# Fitting a minibinder to a Xanthomonadales response regulator

This site posed a mixed chemical problem. The target, a response regulator from Xanthomonadales (possibly just one domain of it), offered a short strand beside a helix where oily side chains sat among charged ones. A partner had to cover the former while accommodating the latter. All structures and binding outcomes here came from evaluating computer-built interfaces, not from measurement.

The target: MGRCTVVVAEDHPAVAAQLRELLAHEFEVAAVVGDGQALVEAVQRLSPQVAVTDISMPGTDGIDATRLLLKTNPRTRVILLTVHHDLNLVRQGLLAGCSGYVLKSSAGEELLMAIDTALQGGTFLSAELAPPDVLDELMRRWVRKSECPVTGVGI

The starting 67-residue minibinder: MAAYRPAPYYVLNPRNPRAERLLERAYRRFRRAGPREKRRILRRFRRRARRRGFPYRNAYNILYRLA

A script chose the changes, and each mutant was compared with the best design so far, called the reference.

1. When it came to R5M, Y10L and L66A, predicted binding got much worse. The binder's Y10 had rested against target L125 and L135, and its L66 against L135 and D136, while R5 had no stable contact. The mutant could not be placed reliably. Shrinking two hydrophobic contacts may have been responsible, but no change was isolated.

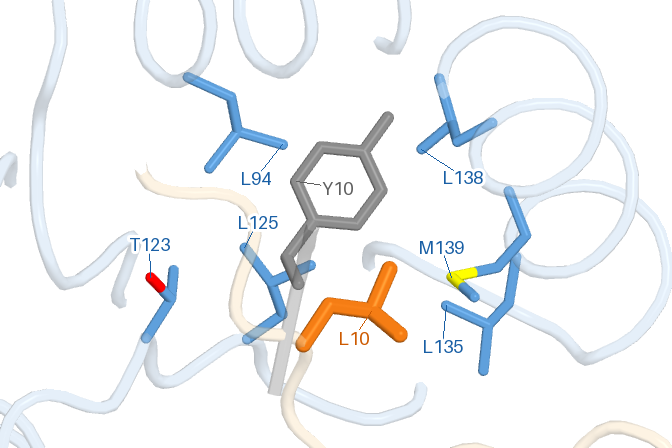
Y10L overlaid on the earlier pose near target L125 and L135, with the old side chain gray, the new one orange and target residues blue. The close-ups each come from a single predicted structure, whose polar contacts are dashed; the text goes by what most predictions agree on, which may be fewer bonds.

2. Here L12I and E24I were examined. Predicted binding was enhanced, and this mutant became the reference. The pose shifted: binder L12 had only grazed target L94, whereas I12 made a backbone hydrogen bond with T123 and nestled against L135, L138, M139 and W142. Binder I24 still touched W142 and V143, giving up a hydrogen bond to S146 but removing a negative charge near E147. Either change could have helped.

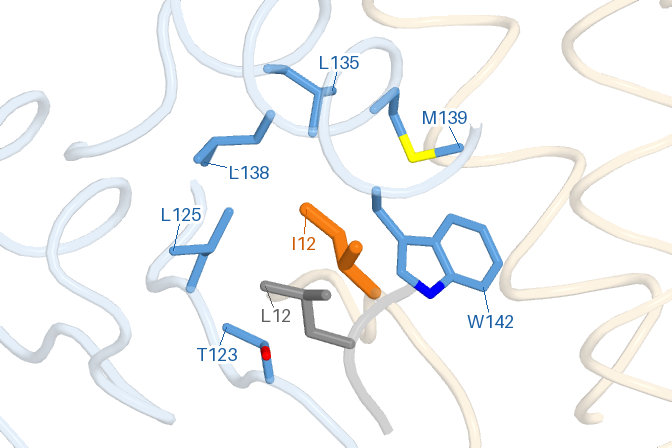
L12I, with the old binder overlaid on the new pose, near target T123, L138, M139 and W142.

3. In the computational screen, P14L, I24T and L66A were predicted to weaken binding sharply. No dependable pose emerged. Binder P14 had touched target W142, I24 had covered W142 and V143, and L66 had met P132, L135 and D136. Threonine and alanine offered less hydrophobic surface, a plausible cause.

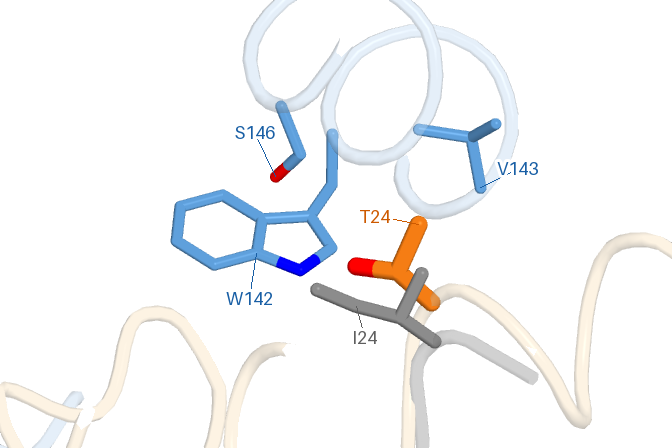
I24T beside target W142, V143 and S146.

4. Relative to the reference, V11I, L23Q and Y27Q made the modelled interaction far weaker, leaving the pose uncertain. Binder V11 had touched target T117, and L23 had covered M139 and W142. Y27 had hydrogen-bonded to D136 while lying across M139, R140 and V143. Two polar glutamines probably suited this oily stretch poorly.

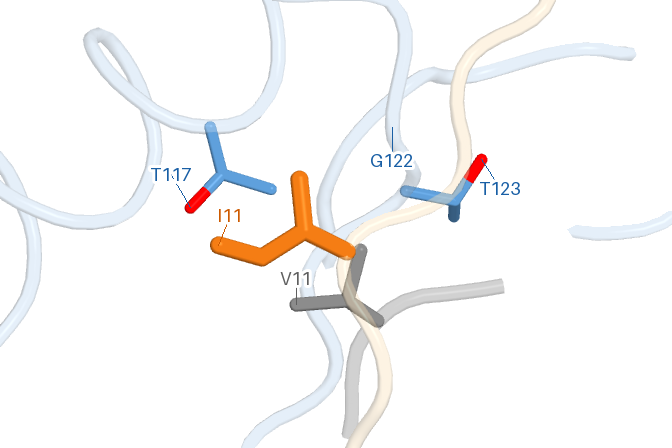
V11I overlaid on the earlier pose near target T117, G122 and T123.

5. Carrying I62E, the binder was expected to attach much less firmly. Its I62, in the third helix, had sat against target L135 and M139, and the mutant found no convincing pose. Burying a carboxylate against those side chains would strip away its water without supplying a polar partner, which likely explained the loss.

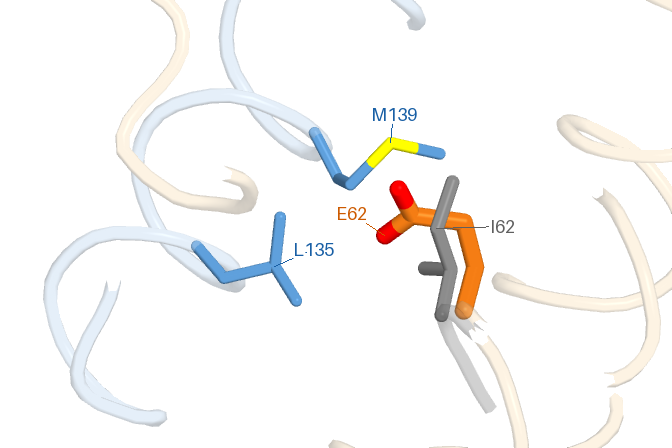
I62E overlaid on the earlier pose beside target L135 and M139.

6. Predicted binding after R15K and R28M remained comparable, so the reference stood. Binder K15 touched target Q120 and G121 just as arginine had. M28 kept contact with V143 but lost the salt bridge to E147, suggesting that this charge pair was dispensable.

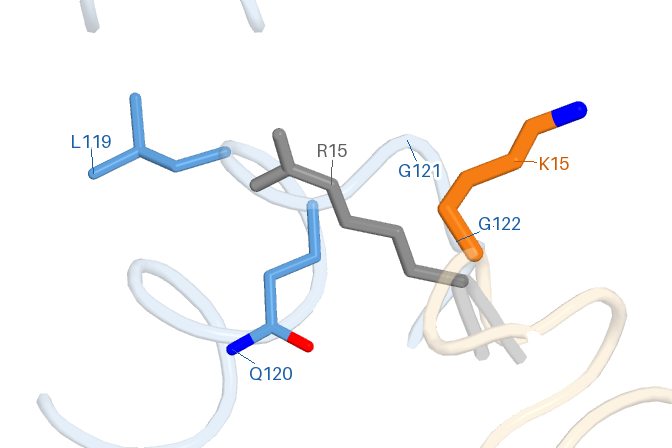
R15K near target Q120 and G121.

7. With P8K and I12G, computed binding got worse, and the pose moved. Binder K8 touched target M113 in place of proline's backbone bond to A127. G12 merely brushed W142, losing isoleucine's hydrophobic contacts and its bond to T123, and binder Y10 lost its backbone bond to L125. Flexible glycine, with no side chain to anchor it, probably loosened the strand pairing.

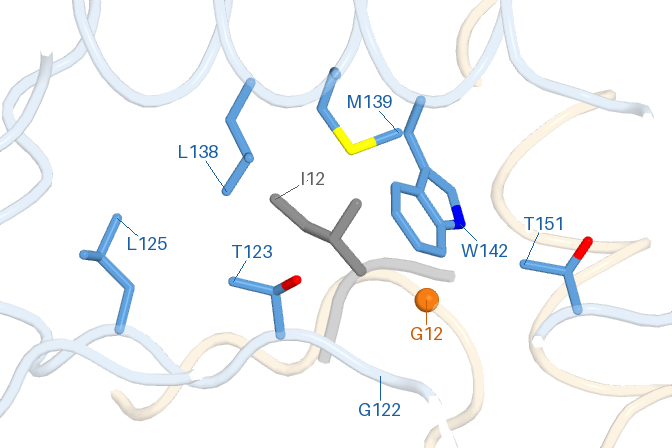
I12G near target T123, L138, M139 and W142.

8. Next, Y10D, R15I and R65E were examined. Predicted binding was greatly diminished, with no trustworthy pose. Binder Y10 had paired with the backbone of target L125 and touched A127, A130 and L135. R65 had bonded to the A130 backbone and leaned on P132 and L135, while R15 had met Q120 and G121. Two new acids near L135 were plausible culprits.

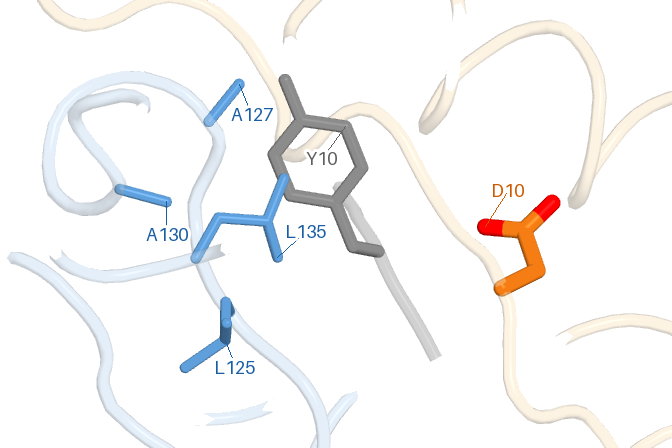
Y10D overlaid on the earlier pose near target L125, A127, A130 and L135.

9. Together, I12L, I24A and F54R were predicted to leave binding about unchanged. Binder L12 kept the backbone bond to target T123, but its side chain reached only L125 and L138, and A24 kept W142 while losing V143. R54, replacing an unengaged phenylalanine, formed a salt bridge with D116 and a hydrogen bond to Q120. Gains may have offset losses, and the changes were not kept.

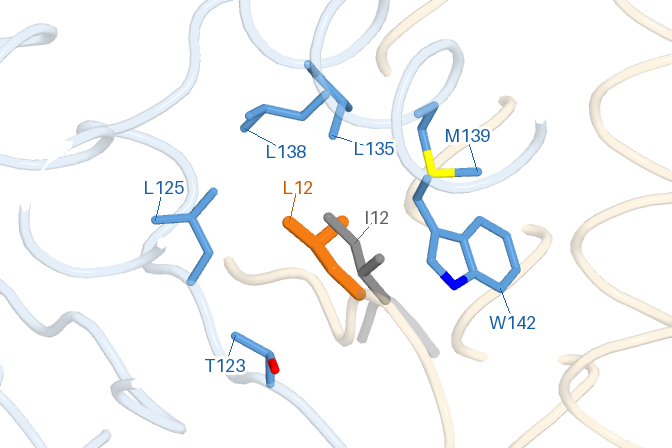
I12L among target T123, L125, L138 and W142.

10. Against the reference, P8K and R36E made the modelled interaction neither appreciably stronger nor weaker. Binder K8 preserved the backbone bond to target A127, and position 36 had no lasting contact before or after. This tolerance of P8K pointed to I12G as the likelier problem in mutant 7.

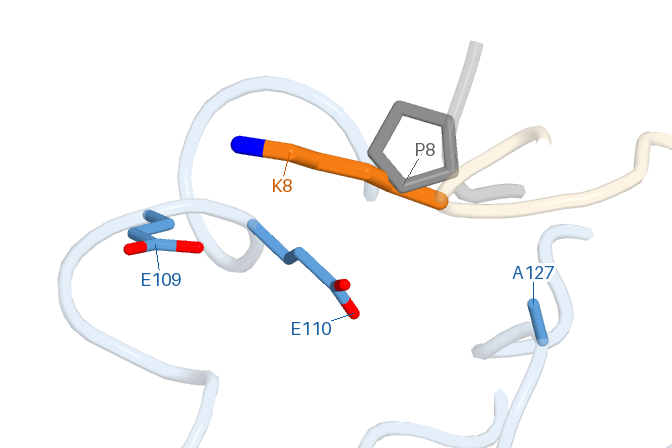
P8K near target E109, E110 and A127.

11. Bearing L66Q, the binder was predicted to hold on far less firmly and had no reliable pose. Its L66 had packed against target P132, L135 and D136. Glutamine is similar in size but polar, so the position appeared to need hydrophobic character, consistent with the losses in both mutants containing L66A.

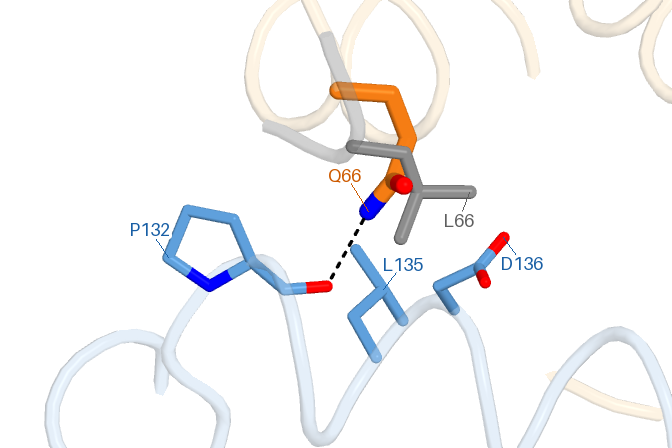
L66Q beside target P132, L135 and D136.

12. Computed binding after Y10V improved, giving a new reference. Binder V10 kept the backbone bond to target L125 and packed on that residue instead of A127, A130 and L135. Binder V11 gained contact with F124, while R65 traded A130 and P132 for A127. Valine's preference for strands may have helped, though the contacts alone did not explain the gain.

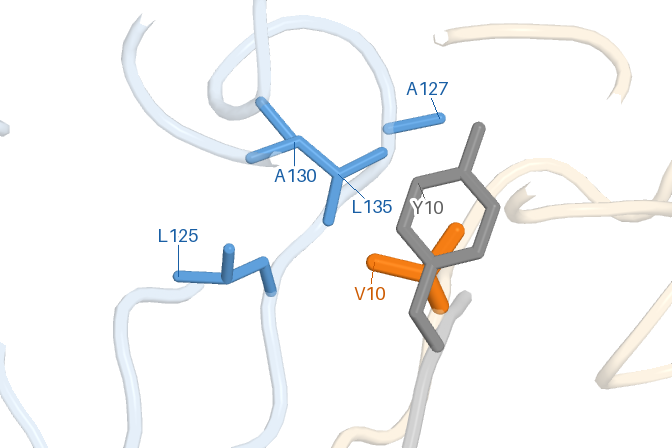
Y10V near target L125, A127, A130 and L135.

13. As for I12L alone, predicted binding stayed about where it was, and isoleucine was retained. Binder L12 held on to target T123 and L138 but lost M139 and W142, and V11 lost F124. Either branched hydrophobic residue seemed adequate here.

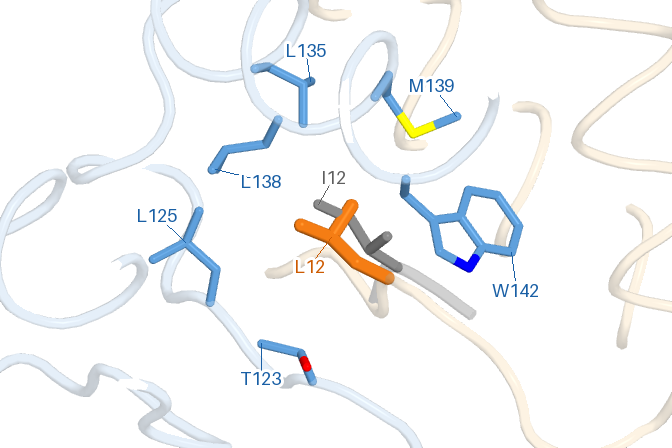
I12L near target T123, L138, M139 and W142.

14. Here L23R and R31A were tested. Predicted binding was severely diminished. Binder R23 still reached target M139 but no longer W142, which also lost contact with binder E20 and I24. A31 gave up a salt bridge to D136, although it removed a positive charge near R140. Putting a charge on the hydrophobic patch may have dislodged the first helix, but the lost bridge could also have mattered.

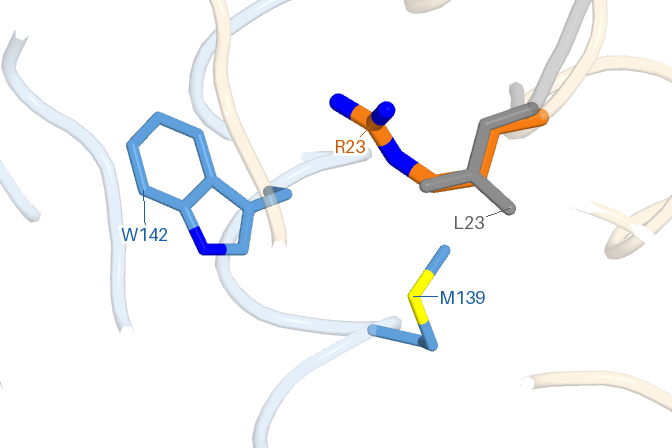
L23R beside target M139 and W142.

15. In the screen, A7P, V10Y and P14I were predicted to strengthen binding, and all three entered the reference. Binder Y10 regained target A127, A130 and L135, and R65 recovered its bond to A130 and its packing on P132 and L135. P7, like alanine, only skimmed A127, while I14 left W142 and grazed Q120. Since valine had earlier beaten tyrosine, the preference at position 10 may have depended on its neighbors.

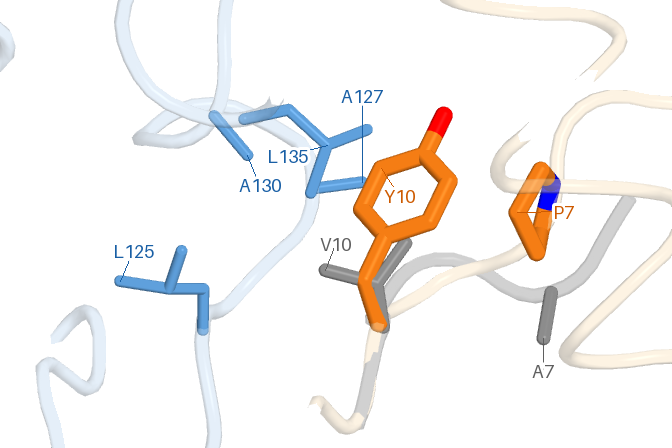
V10Y and A7P, with target L125, A127, A130 and L135.

16. Compared with that reference, A19L, I24A and R57E made the predicted interaction weaker. Binder A24 kept target W142 but lost V143, and positions 19 and 57 had no persistent contacts in either form. The smaller side chain could have cost something, but mutant 9 had tolerated I24A, so the cause remained unclear.

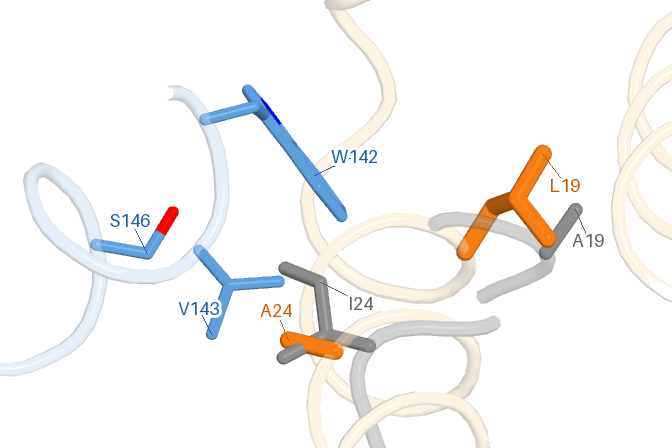
I24A and A19L, with target W142, V143 and S146.

17. Carrying I12L, A19L and F54L, the binder was expected to attach more firmly, and this became the reference. Its L12 matched isoleucine's contacts with target T123, L138, M139 and W142, while positions 19 and 54 stayed unengaged. Elsewhere, binder N13 moved its hydrogen bond from G121 to Q120, I14 took over from N13 on W142, and E20 bonded to S146. With I12L previously neutral, the other changes may have helped indirectly.

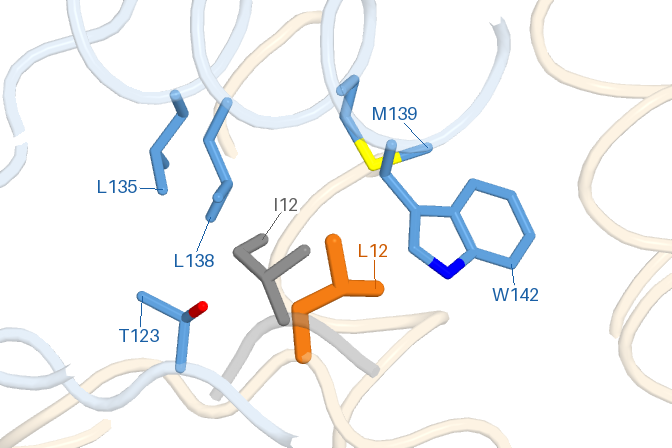
I12L among target T123, L135, L138, M139 and W142.

Mutant 17 was the best overall, with a confidently modelled interface and far better predicted binding than the start. Its net changes were A7P, P14I, A19L, E24I and F54L.

Its sequence: MAAYRPPPYYVLNIRNPRLERLLIRAYRRFRRAGPREKRRILRRFRRRARRRGLPYRNAYNILYRLA

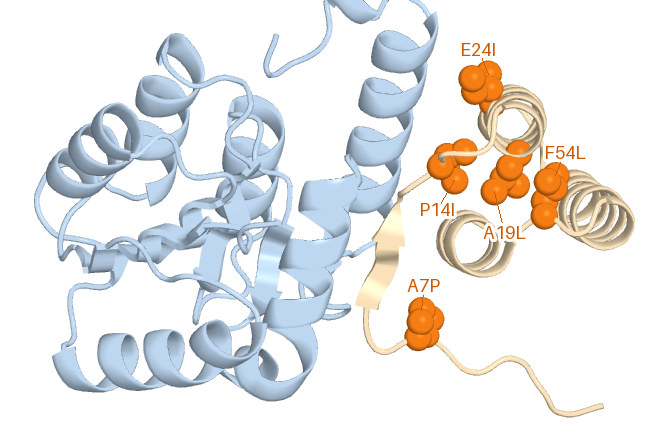
The final complex, with the target pale blue, the binder pale orange and side chains differing from the start as orange spheres.

The predictions favored a binder that paired with the target's strand and covered the adjoining hydrophobic helix face. Binder positions 8, 10 and 12 supplied backbone bonds to target A127, L125 and T123. Position 10 suited tyrosine or valine, depending on context, and position 12 suited leucine or isoleucine against L138, M139 and W142.

The clearest preferences were for hydrophobic I62 and L66 around target L135. The best designs also kept L23 and I24 on W142, and Y27 across M139 and V143 with its hydrogen bonds to D136, although these were never tested singly. Peripheral charges, such as binder R28, looked more negotiable. The predictions argued against an acid at 62 or a polar residue at 66 and, less directly, against glycine at 12 or polar and charged replacements at 10, 23 and 27.